# Substitutions in a nanobody against a HicB-like antitoxin

The surface this nanobody covers combines short strands, a loop with an exposed phenylalanine, and a largely nonpolar helix face bordered by acidic side chains. It belongs to a bacterial protein containing a HicB-like antitoxin domain. The binder, a VHH of 124 residues, meets it mainly through the CDR2 and CDR3 loops.

Target sequence: MKFIYPAVFKKKTDGGYAAYFPDLEFCEASGETLDDAIDNANEAARTWITVELEEDEPILPHVSDPEDILLAEDELIRNISVNIRFYEGWDE

Starting binder sequence: EVQLVESGGGLVQPGGSLRLSCAASGFTFSDSISIGWVRRAPGKGEELVARYSSLLDSTSYADSVKGRFTISADISKNTAYLQMNSLRVEDTAVYYCARLPGAFFLRISFIEYWGQGTLVTVSS

Modelled complex:
Amino acid sequence: MKFIYPAVFKKKTDGGYAAYFPDLEFCEASGETLDDAIDNANEAARTWITVELEEDEPILPHVSDPEDILLAEDELIRNISVNIRFYEGWDE
Amino acid sequence: EVQLVESGGGLVQPGGSLRLSCAASGFTFSDSISIGWVRRAPGKGEELVARYSSLLDSTSYADSVKGRFTISADISKNTAYLQMNSLRVEDTAVYYCARLPGAFFLRISFIEYWGQGTLVTVSS
Repeated sequence: MKFIYPAVFKKKTDGGYAAYFPDLEFCEASGETLDDAIDNANEAARTWITVELEEDEPILPHVSDPEDILLAEDELIRNISVNIRFYEGWDE
Repeated sequence: EVQLVESGGGLVQPGGSLRLSCAASGFTFSDSISIGWVRRAPGKGEELVARYSSLLDSTSYADSVKGRFTISADISKNTAYLQMNSLRVEDTAVYYCARLPGAFFLRISFIEYWGQGTLVTVSS
């Protein structure tokens, strides 16, 4: 299954980027470059969604429209696409 | 050696306030870390009531405590705090400070390090 959530990337003062997902509570990532931070944000979102889907009654959050998200001057936004494969016994 | 030492628990009347402290050693809050407060009430499972991430100075709260509890950290003292206001009888529990794994923590079962706990009793 494919899931798409916007992530906000903030340039850090020491270089690199920190990322958060407005819709995925406490889902954060960082990287030394934007590309690294995007890759790490993808993995963080994959983990976040996978754990939520393991709940007895999973509730995935609403997906915000990137245009509705207020950004600071040092922030940018990217949609993060996550593909999660389900197999019989996949939680092993 | 990583250690977390909780303090500040006690007996308080409903509507009262307490501030819990969590002194950390063996790591520093200036390293990208997450700290949480987990409580265990008798006959109940563990509940993560508050989290703090140093990466973005971000916080998150369980619905049961939102608006009443505030987590904070003093990086210079390597100490986290839980300010508990408007306490209710159902807040009675042992409160644990916990270091949470990485930048994305989703489950109590992923907690790496726990303190010994401090008892909070809310009773008239």

Every structure and binding verdict here comes from computation rather than experiment. Numbering runs sequentially along each chain, not by an antibody scheme. Each candidate is made from and compared with the baseline, the best design so far.

## Isoleucine in place of Ser58

Binder Ser58, in CDR2, hydrogen-bonds to target Glu28. With isoleucine here, is predicted binding tighter, looser or the same?

Result: Looser, so the baseline stays. The candidate has no reliable pose. Isoleucine lacks a hydroxyl, and its branched bulk may sit poorly beside a carboxylate.

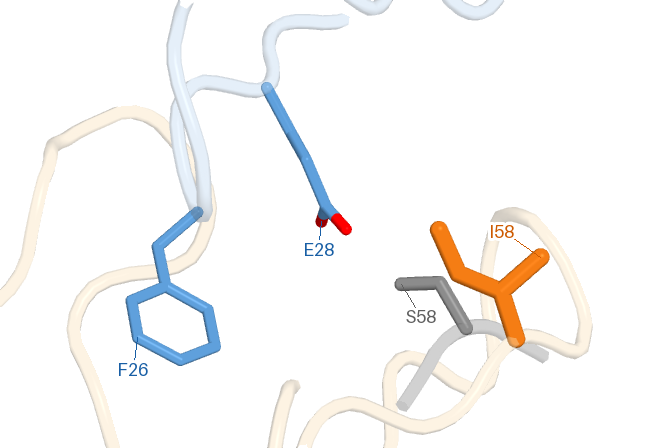
Isoleucine in place of Ser58 near target Phe26 and Glu28, with the old side chain gray, the new one orange and target residues blue. Here and below, any dashes link polar atoms that lie close in one sampled model; the text follows the consensus of the predictions, so the two can differ.

## Aspartate in place of Ser32, leucine in place of Phe110

Binder Ser32, in CDR1, has no steady target contact, while Phe110, in CDR3, rests on target Val51. Could you say whether aspartate and leucine, respectively, are favourable for predicted binding?

Result: No, unfavourable, and the pair is dropped. No dependable pose emerges. Added negative charge may suit this acidic target poorly, but the comparison cannot separate the substitutions.

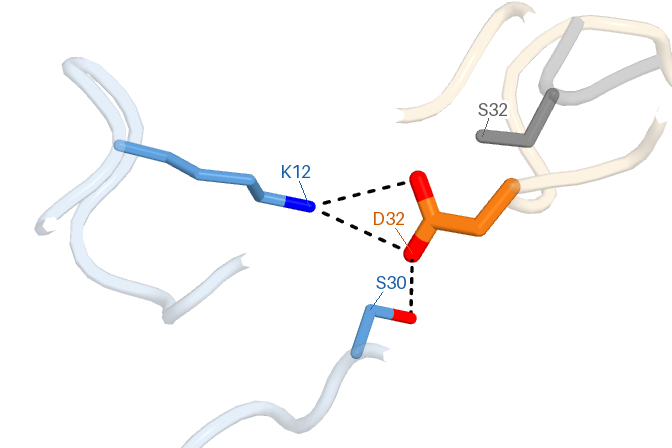
Aspartate in place of Ser32, with target Lys12 and Ser30.

## Tyrosine in place of Arg107

Binder Arg107, in CDR3, lies against target Val51 and forms a salt bridge with Glu55. Should tyrosine here take priority when choosing binders to make?

Result: No, predicted binding falls, and arginine stays. The candidate's placement is uncertain, but losing the positive charge opposite a glutamate is a plausible cause.

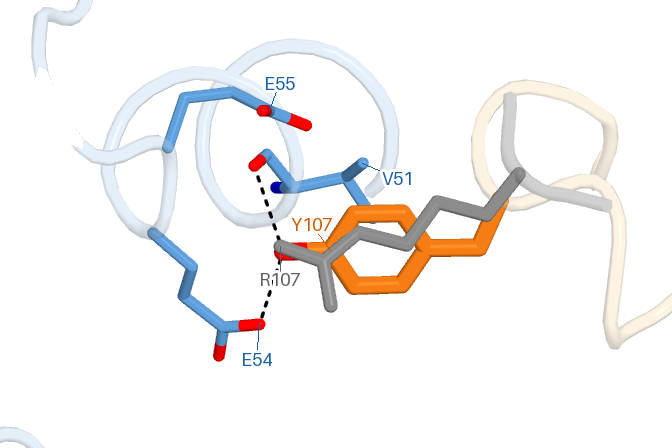
Tyrosine in place of Arg107, with target Val51, Glu54 and Glu55.

## Methionine in place of Ser34, glycine in place of Ser58

Binder Ser34, in CDR1, makes no consistent contact, and Ser58 hydrogen-bonds to target Glu28. With methionine and glycine, respectively, is modelled binding tighter, looser or the same?

Result: About the same, so neither is adopted. Binder Met34 packs against target Phe26, which Gly58 only grazes. The serine's hydrogen bond disappears, and binder Leu56 leaves target Ala18 and Glu28. The new packing may offset these losses.

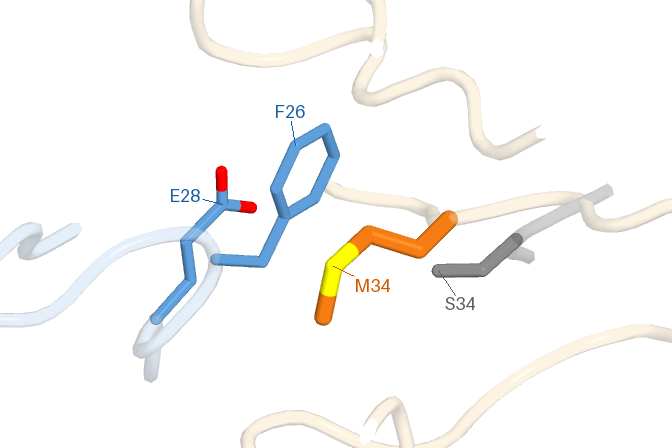
Methionine in place of Ser34, with target Phe26 and Glu28.

## Tryptophan in place of Phe104, valine in place of Phe105

In CDR3, binder Phe104 sits against target helix residues Ala44 and Thr47, while binder Phe105 brushes target Phe26. Are tryptophan at 104 and valine at 105 expected to favour binding?

Result: No, the prediction is unfavourable, and both phenylalanines stay. Without a trustworthy pose, contacts cannot show which substitution is responsible.

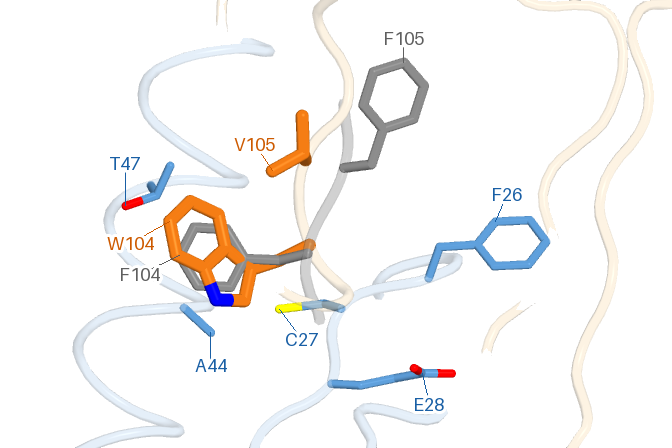
Tryptophan and valine in place of Phe104 and Phe105, with target Phe26, Cys27, Glu28, Ala44 and Thr47.

## Tryptophan in place of Phe104

Here only binder Phe104, the ring against target Ala44 and Thr47, changes. Does tryptophan alone deserve priority?

Result: No, computed binding falls, and the baseline is unchanged. No convincing pose is found. The larger indole may not fit the space beside the helix.

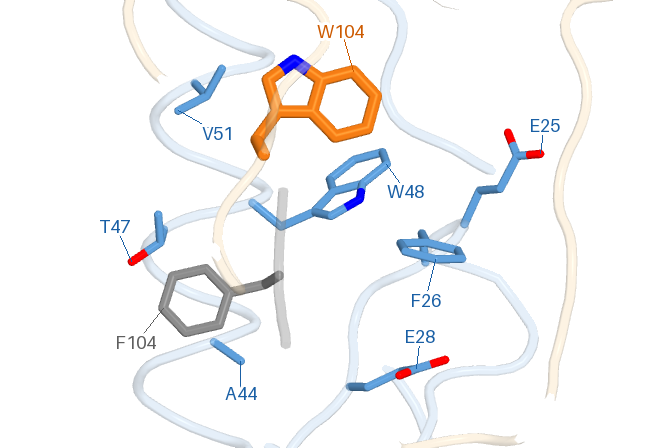
Tryptophan in place of Phe104, overlaid on the earlier design's pose, with target Glu25, Phe26, Glu28, Ala44, Thr47, Trp48 and Val51.

## Proline in place of Phe105, phenylalanine in place of Leu106

Binder Phe105 scarcely reaches target Phe26, while its CDR3 neighbour Leu106 covers target Thr47, Trp48 and Val51. With proline at 105 and phenylalanine at 106, is predicted binding tighter, looser or the same?

Result: Tighter, and both enter the baseline. The positions trade partners: Pro105 meets target Trp48, Val51 and Glu52, and Phe106 meets target Phe26. Binder Ala103 gains a backbone-to-backbone hydrogen bond with target Phe26 and packs against Ala44 instead of Glu28, while binder Phe104 reaches target Val51. Binder Ser58 and Ser60 lose contact with target Glu28 and Phe26, respectively. Proline may stiffen the loop in a shape that suits the helix, though neither substitution can be credited alone.

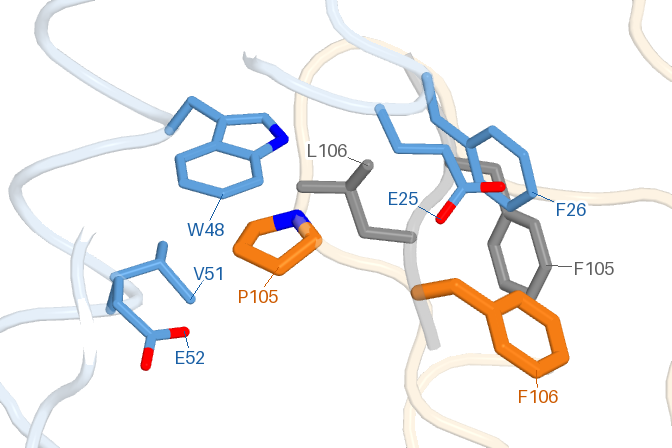
Proline and phenylalanine in place of Phe105 and Leu106, the old binder overlaid on the new pose, with target Glu25, Phe26, Trp48, Val51 and Glu52.

## Asparagine in place of Ala103

Binder Ala103, in CDR3, shares a backbone hydrogen bond with target Phe26 and touches Ala44. Would you call asparagine here favourable for predicted binding?

Result: Yes, favourable, and it is carried forward. Asn103 still touches target Ala44 and hydrogen-bonds to the backbone of Glu28. Binder Ser58 and Ser60 gain hydrogen bonds to target Glu28 and Glu25, respectively, and binder Leu55 shifts from target Ala18 to Glu28. Binder Leu48 leaves target Phe26, and binder Arg51 loses a salt bridge to target Glu28. The amide probably anchors CDR3 at the strand's edge, outweighing those losses.

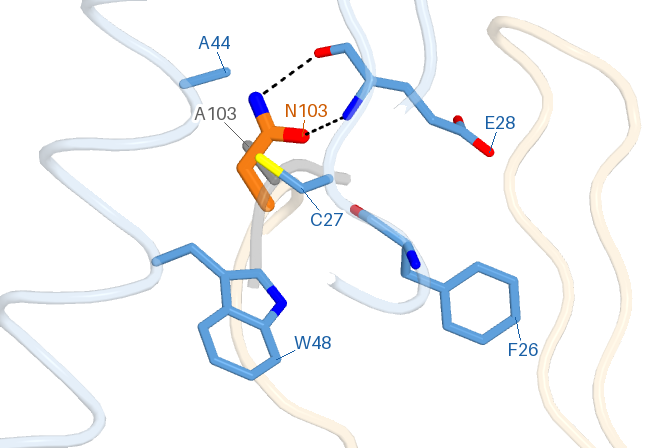
Asparagine in place of Ala103, with target Phe26, Cys27, Glu28, Ala44 and Trp48.

## Leucine in place of Phe110

Binder Phe110 now lies against target Val51 and Glu55. Should leucine here, on its own, be prioritized?

Result: Yes, predicted binding rises, and Leu110 joins the baseline. It touches the same residues, so contacts do not explain the gain, though a smaller nonpolar group may fit more easily. The earlier loss alongside binder Asp32 could reflect either that aspartate or the different CDR3.

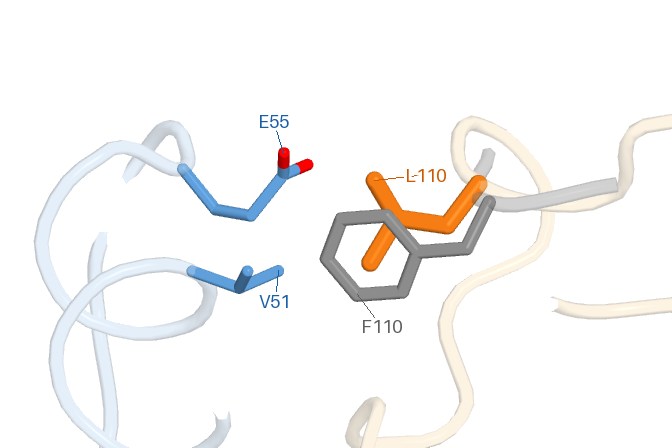
Leucine in place of Phe110, with target Val51 and Glu55.

## Tyrosine in place of Arg107 in the current CDR3

Binder Arg107 now forms a salt bridge with target Glu52, lies along Glu55 and hydrogen-bonds to the backbone of Asp56 and Glu57. With tyrosine in this setting, is computed binding tighter, looser or the same?

Result: Far looser, so arginine remains. Tyr107 hydrogen-bonds to target Glu52 and packs against it and Glu55, but binder Ser109 and Leu110 lose their target contacts. Gains elsewhere, including a backbone hydrogen bond between binder Asn103 and target Trp48, do not compensate. Both tyrosine candidates suggest that this acidic patch prefers a positive charge.

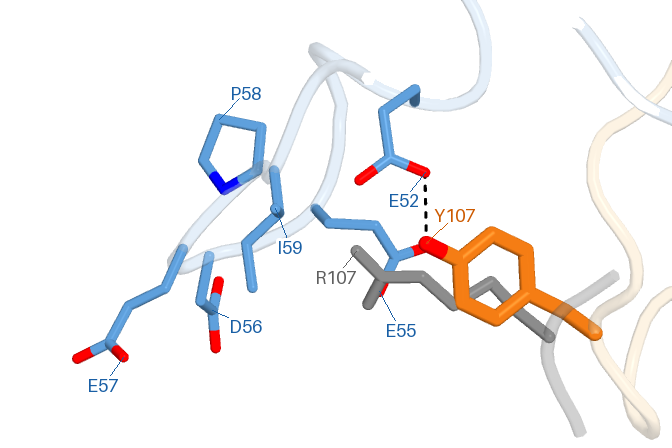
Tyrosine in place of Arg107, with target Glu52, Glu55, Asp56, Glu57, Pro58 and Ile59.

## Threonine in place of Ser53, methionine in place of Leu55

In CDR2, binder Ser53 touches target Phe26 and hydrogen-bonds to Glu28, while binder Leu55 rests on target Glu28 and Ala29. Are threonine and methionine, respectively, favourable for modelled binding?

Result: No, unfavourable, and neither is kept. Both new residues retain the old contacts, which leaves the decline unexplained. Either change of shape could be responsible.

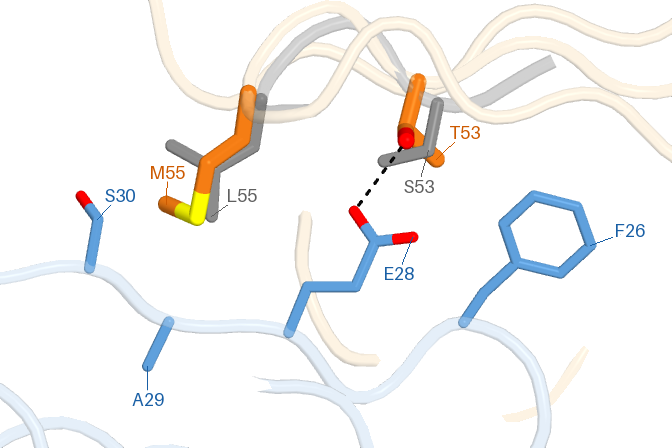
Threonine and methionine in place of Ser53 and Leu55, with target Phe26, Glu28, Ala29 and Ser30.

## Proline in place of Leu56

Binder Leu56, in CDR2, packs against target strand residues Ala18 and Glu28. Is proline here worth prioritizing?

Result: No, expected binding falls sharply, and leucine stays. The candidate cannot be placed with confidence. Proline shortens the side chain's reach and restricts the backbone, which may distort CDR2.

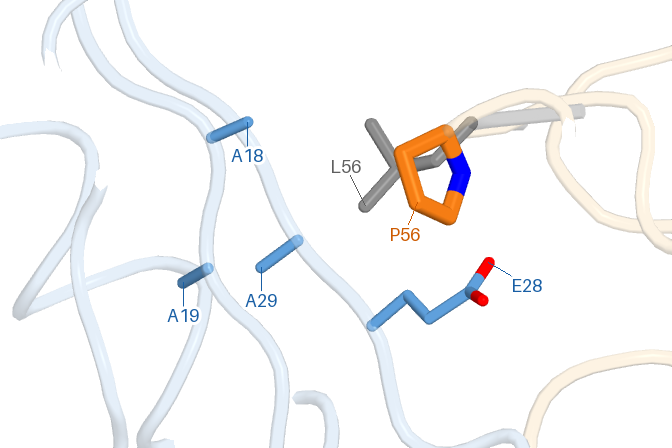
Proline in place of Leu56, overlaid on the earlier design's pose, with target Ala18, Ala19, Glu28 and Ala29.

## Valine in place of Ser53

Binder Ser53 sits against target Phe26 and offers a hydrogen bond to Glu28. What is your verdict on valine: tighter, looser or the same predicted binding?

Result: Much looser, so serine is retained. Val53 still touches target Phe26 but cannot bond to Glu28. The missing hydroxyl probably matters, since the candidate with similarly shaped threonine keeps that bond and suffers less.

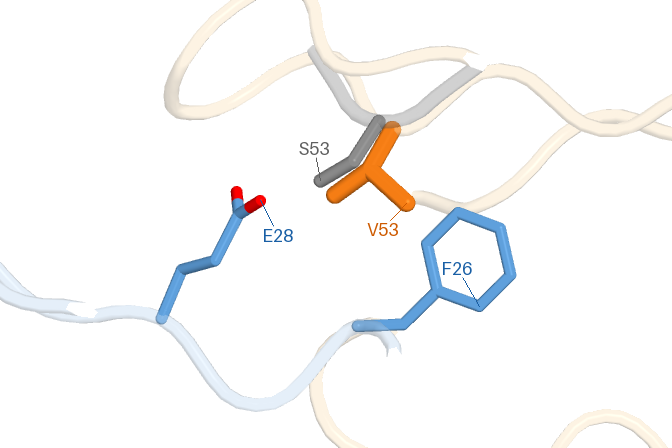
Valine in place of Ser53, with target Phe26 and Glu28.

## Aspartate in place of Leu110

Binder Leu110, in CDR3, contacts target Val51 and Glu55. Could you say whether aspartate here favours computed binding?

Result: No, it is strongly unfavourable, and the baseline holds. No reliable pose is available, but a carboxylate would likely cover the valine poorly and repel the glutamate.

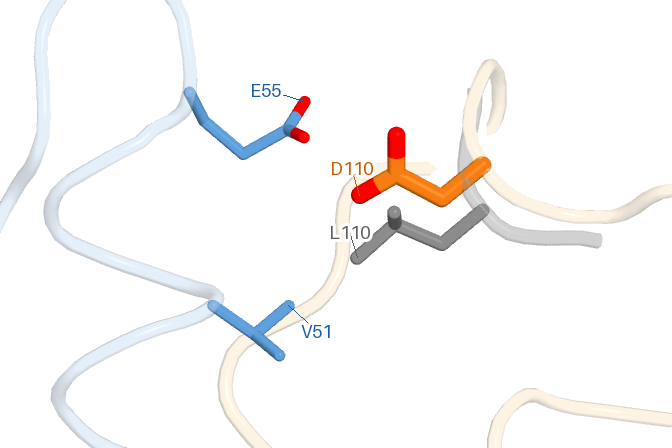
Aspartate in place of Leu110, overlaid on the earlier design's pose, with target Val51 and Glu55.

## Threonine in place of Arg51, glycine in place of Ser58

In CDR2, binder Arg51 leans on target Phe26, and binder Ser58 hydrogen-bonds to target Glu28. Should a candidate with threonine and glycine, respectively, get priority?

Result: No, predicted binding drops steeply, and the pair is discarded. The pose shifts. Binder Thr51, joined by Leu48, touches target Phe26, but Gly58 has no steady partner. Binder Leu55, Asn103 and Arg107 lose contact with target Ala29, Ala44 and Glu57, respectively. Shrinking both side chains may remove support for the pose, though their separate effects are unknown.

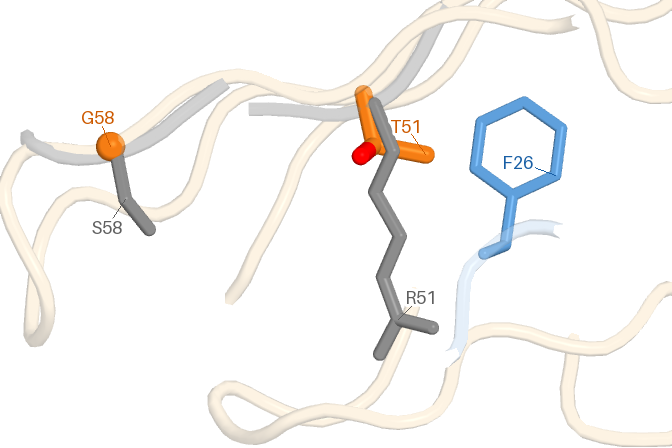
Threonine and glycine in place of Arg51 and Ser58, the old binder overlaid on the new pose, with target Phe26.

## Glycine in place of Pro101

Binder Pro101, in CDR3, makes no lasting contact with the target. With glycine here, is modelled binding tighter, looser or the same?

Result: Far looser, so proline stays. Gly101 has no steady contact either. Binder Ser58, Pro105 and Arg107 lose contact with target Glu28, Glu52 and Glu57, respectively, although binder Leu48, Arg51 and Leu55 gain interactions. Proline probably holds CDR3 in a shape that flexible glycine cannot maintain.

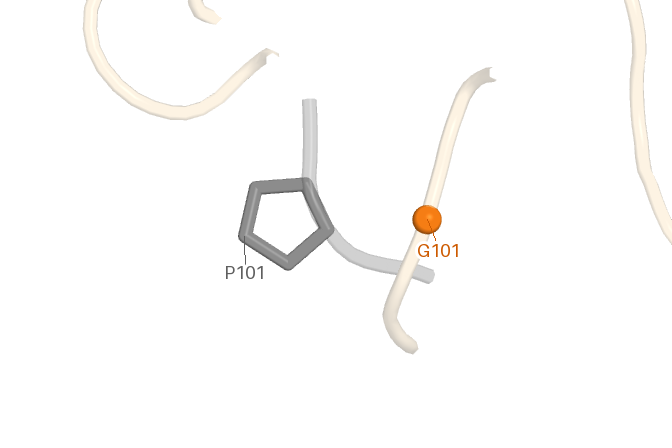
Glycine in place of Pro101, with no target residue near enough to draw.

## Serine in place of Phe104

Binder Phe104 now rests on target helix residues Thr47 and Val51. Is serine here favourable for predicted binding?

Result: No, unfavourable, and phenylalanine remains. Ser104 only skims target Glu25, Phe26, Trp48 and Val51, although binder Asn103 gains a backbone hydrogen bond with target Trp48. Together with the tryptophan result on the starting design, this suggests that phenylalanine's size and nonpolar ring suit the site.

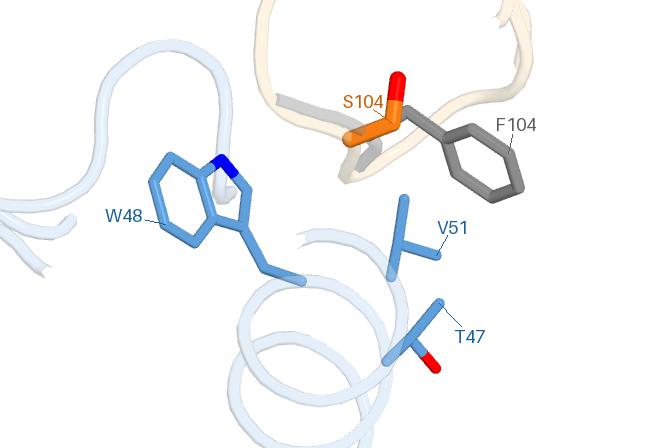
Serine in place of Phe104, with target Thr47, Trp48 and Val51.

## What this target wants from a binder

The best design carries asparagine in place of Ala103, proline in place of Phe105, phenylalanine in place of Leu106 and leucine in place of Phe110. Its predicted binding is far better than the starting design's, and its interface is modelled with moderate confidence.

Final binder sequence: EVQLVESGGGLVQPGGSLRLSCAASGFTFSDSISIGWVRRAPGKGEELVARYSSLLDSTSYADSVKGRFTISADISKNTAYLQMNSLRVEDTAVYYCARLPGNFPFRISLIEYWGQGTLVTVSS

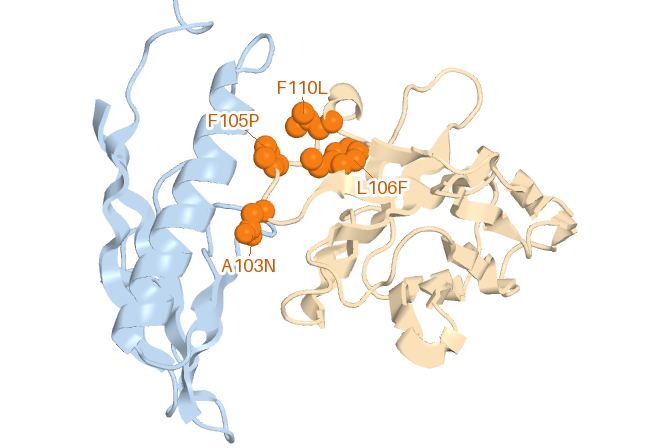
The whole final complex, with the target pale blue, the binder pale orange and side chains that differ from the start as orange spheres.

In the binder's CDR2, the predictions favour small hydroxyl side chains facing glutamates: Ser53 and Ser58 bond to target Glu28, and Ser60, never varied, bonds to target Glu25. Around them, binder Leu55 and Leu56 cover the strands, and Arg51 rests on target Phe26.

In CDR3, they favour an amide at 103 to meet the target's backbone, with Phe104, Pro105 and Leu110 forming a nonpolar surface around target Val51. Binder Phe106 arrives with Pro105 but has no steady contact in the final model, so its contribution is unresolved. The target's acidic edge, from Glu52 to Glu57, suits the positive charge of binder Arg107, alongside a hydrogen bond from binder Ser109 to target Glu55.

The predictions argue against removing the hydroxyl at binder position 53, trading the charge at 107 for tyrosine, placing an acid at 110, or using isoleucine at 58 or tryptophan or serine at 104. Loop shape also appears to matter, even away from direct contacts: they favour keeping proline at 101 and avoiding it at 56.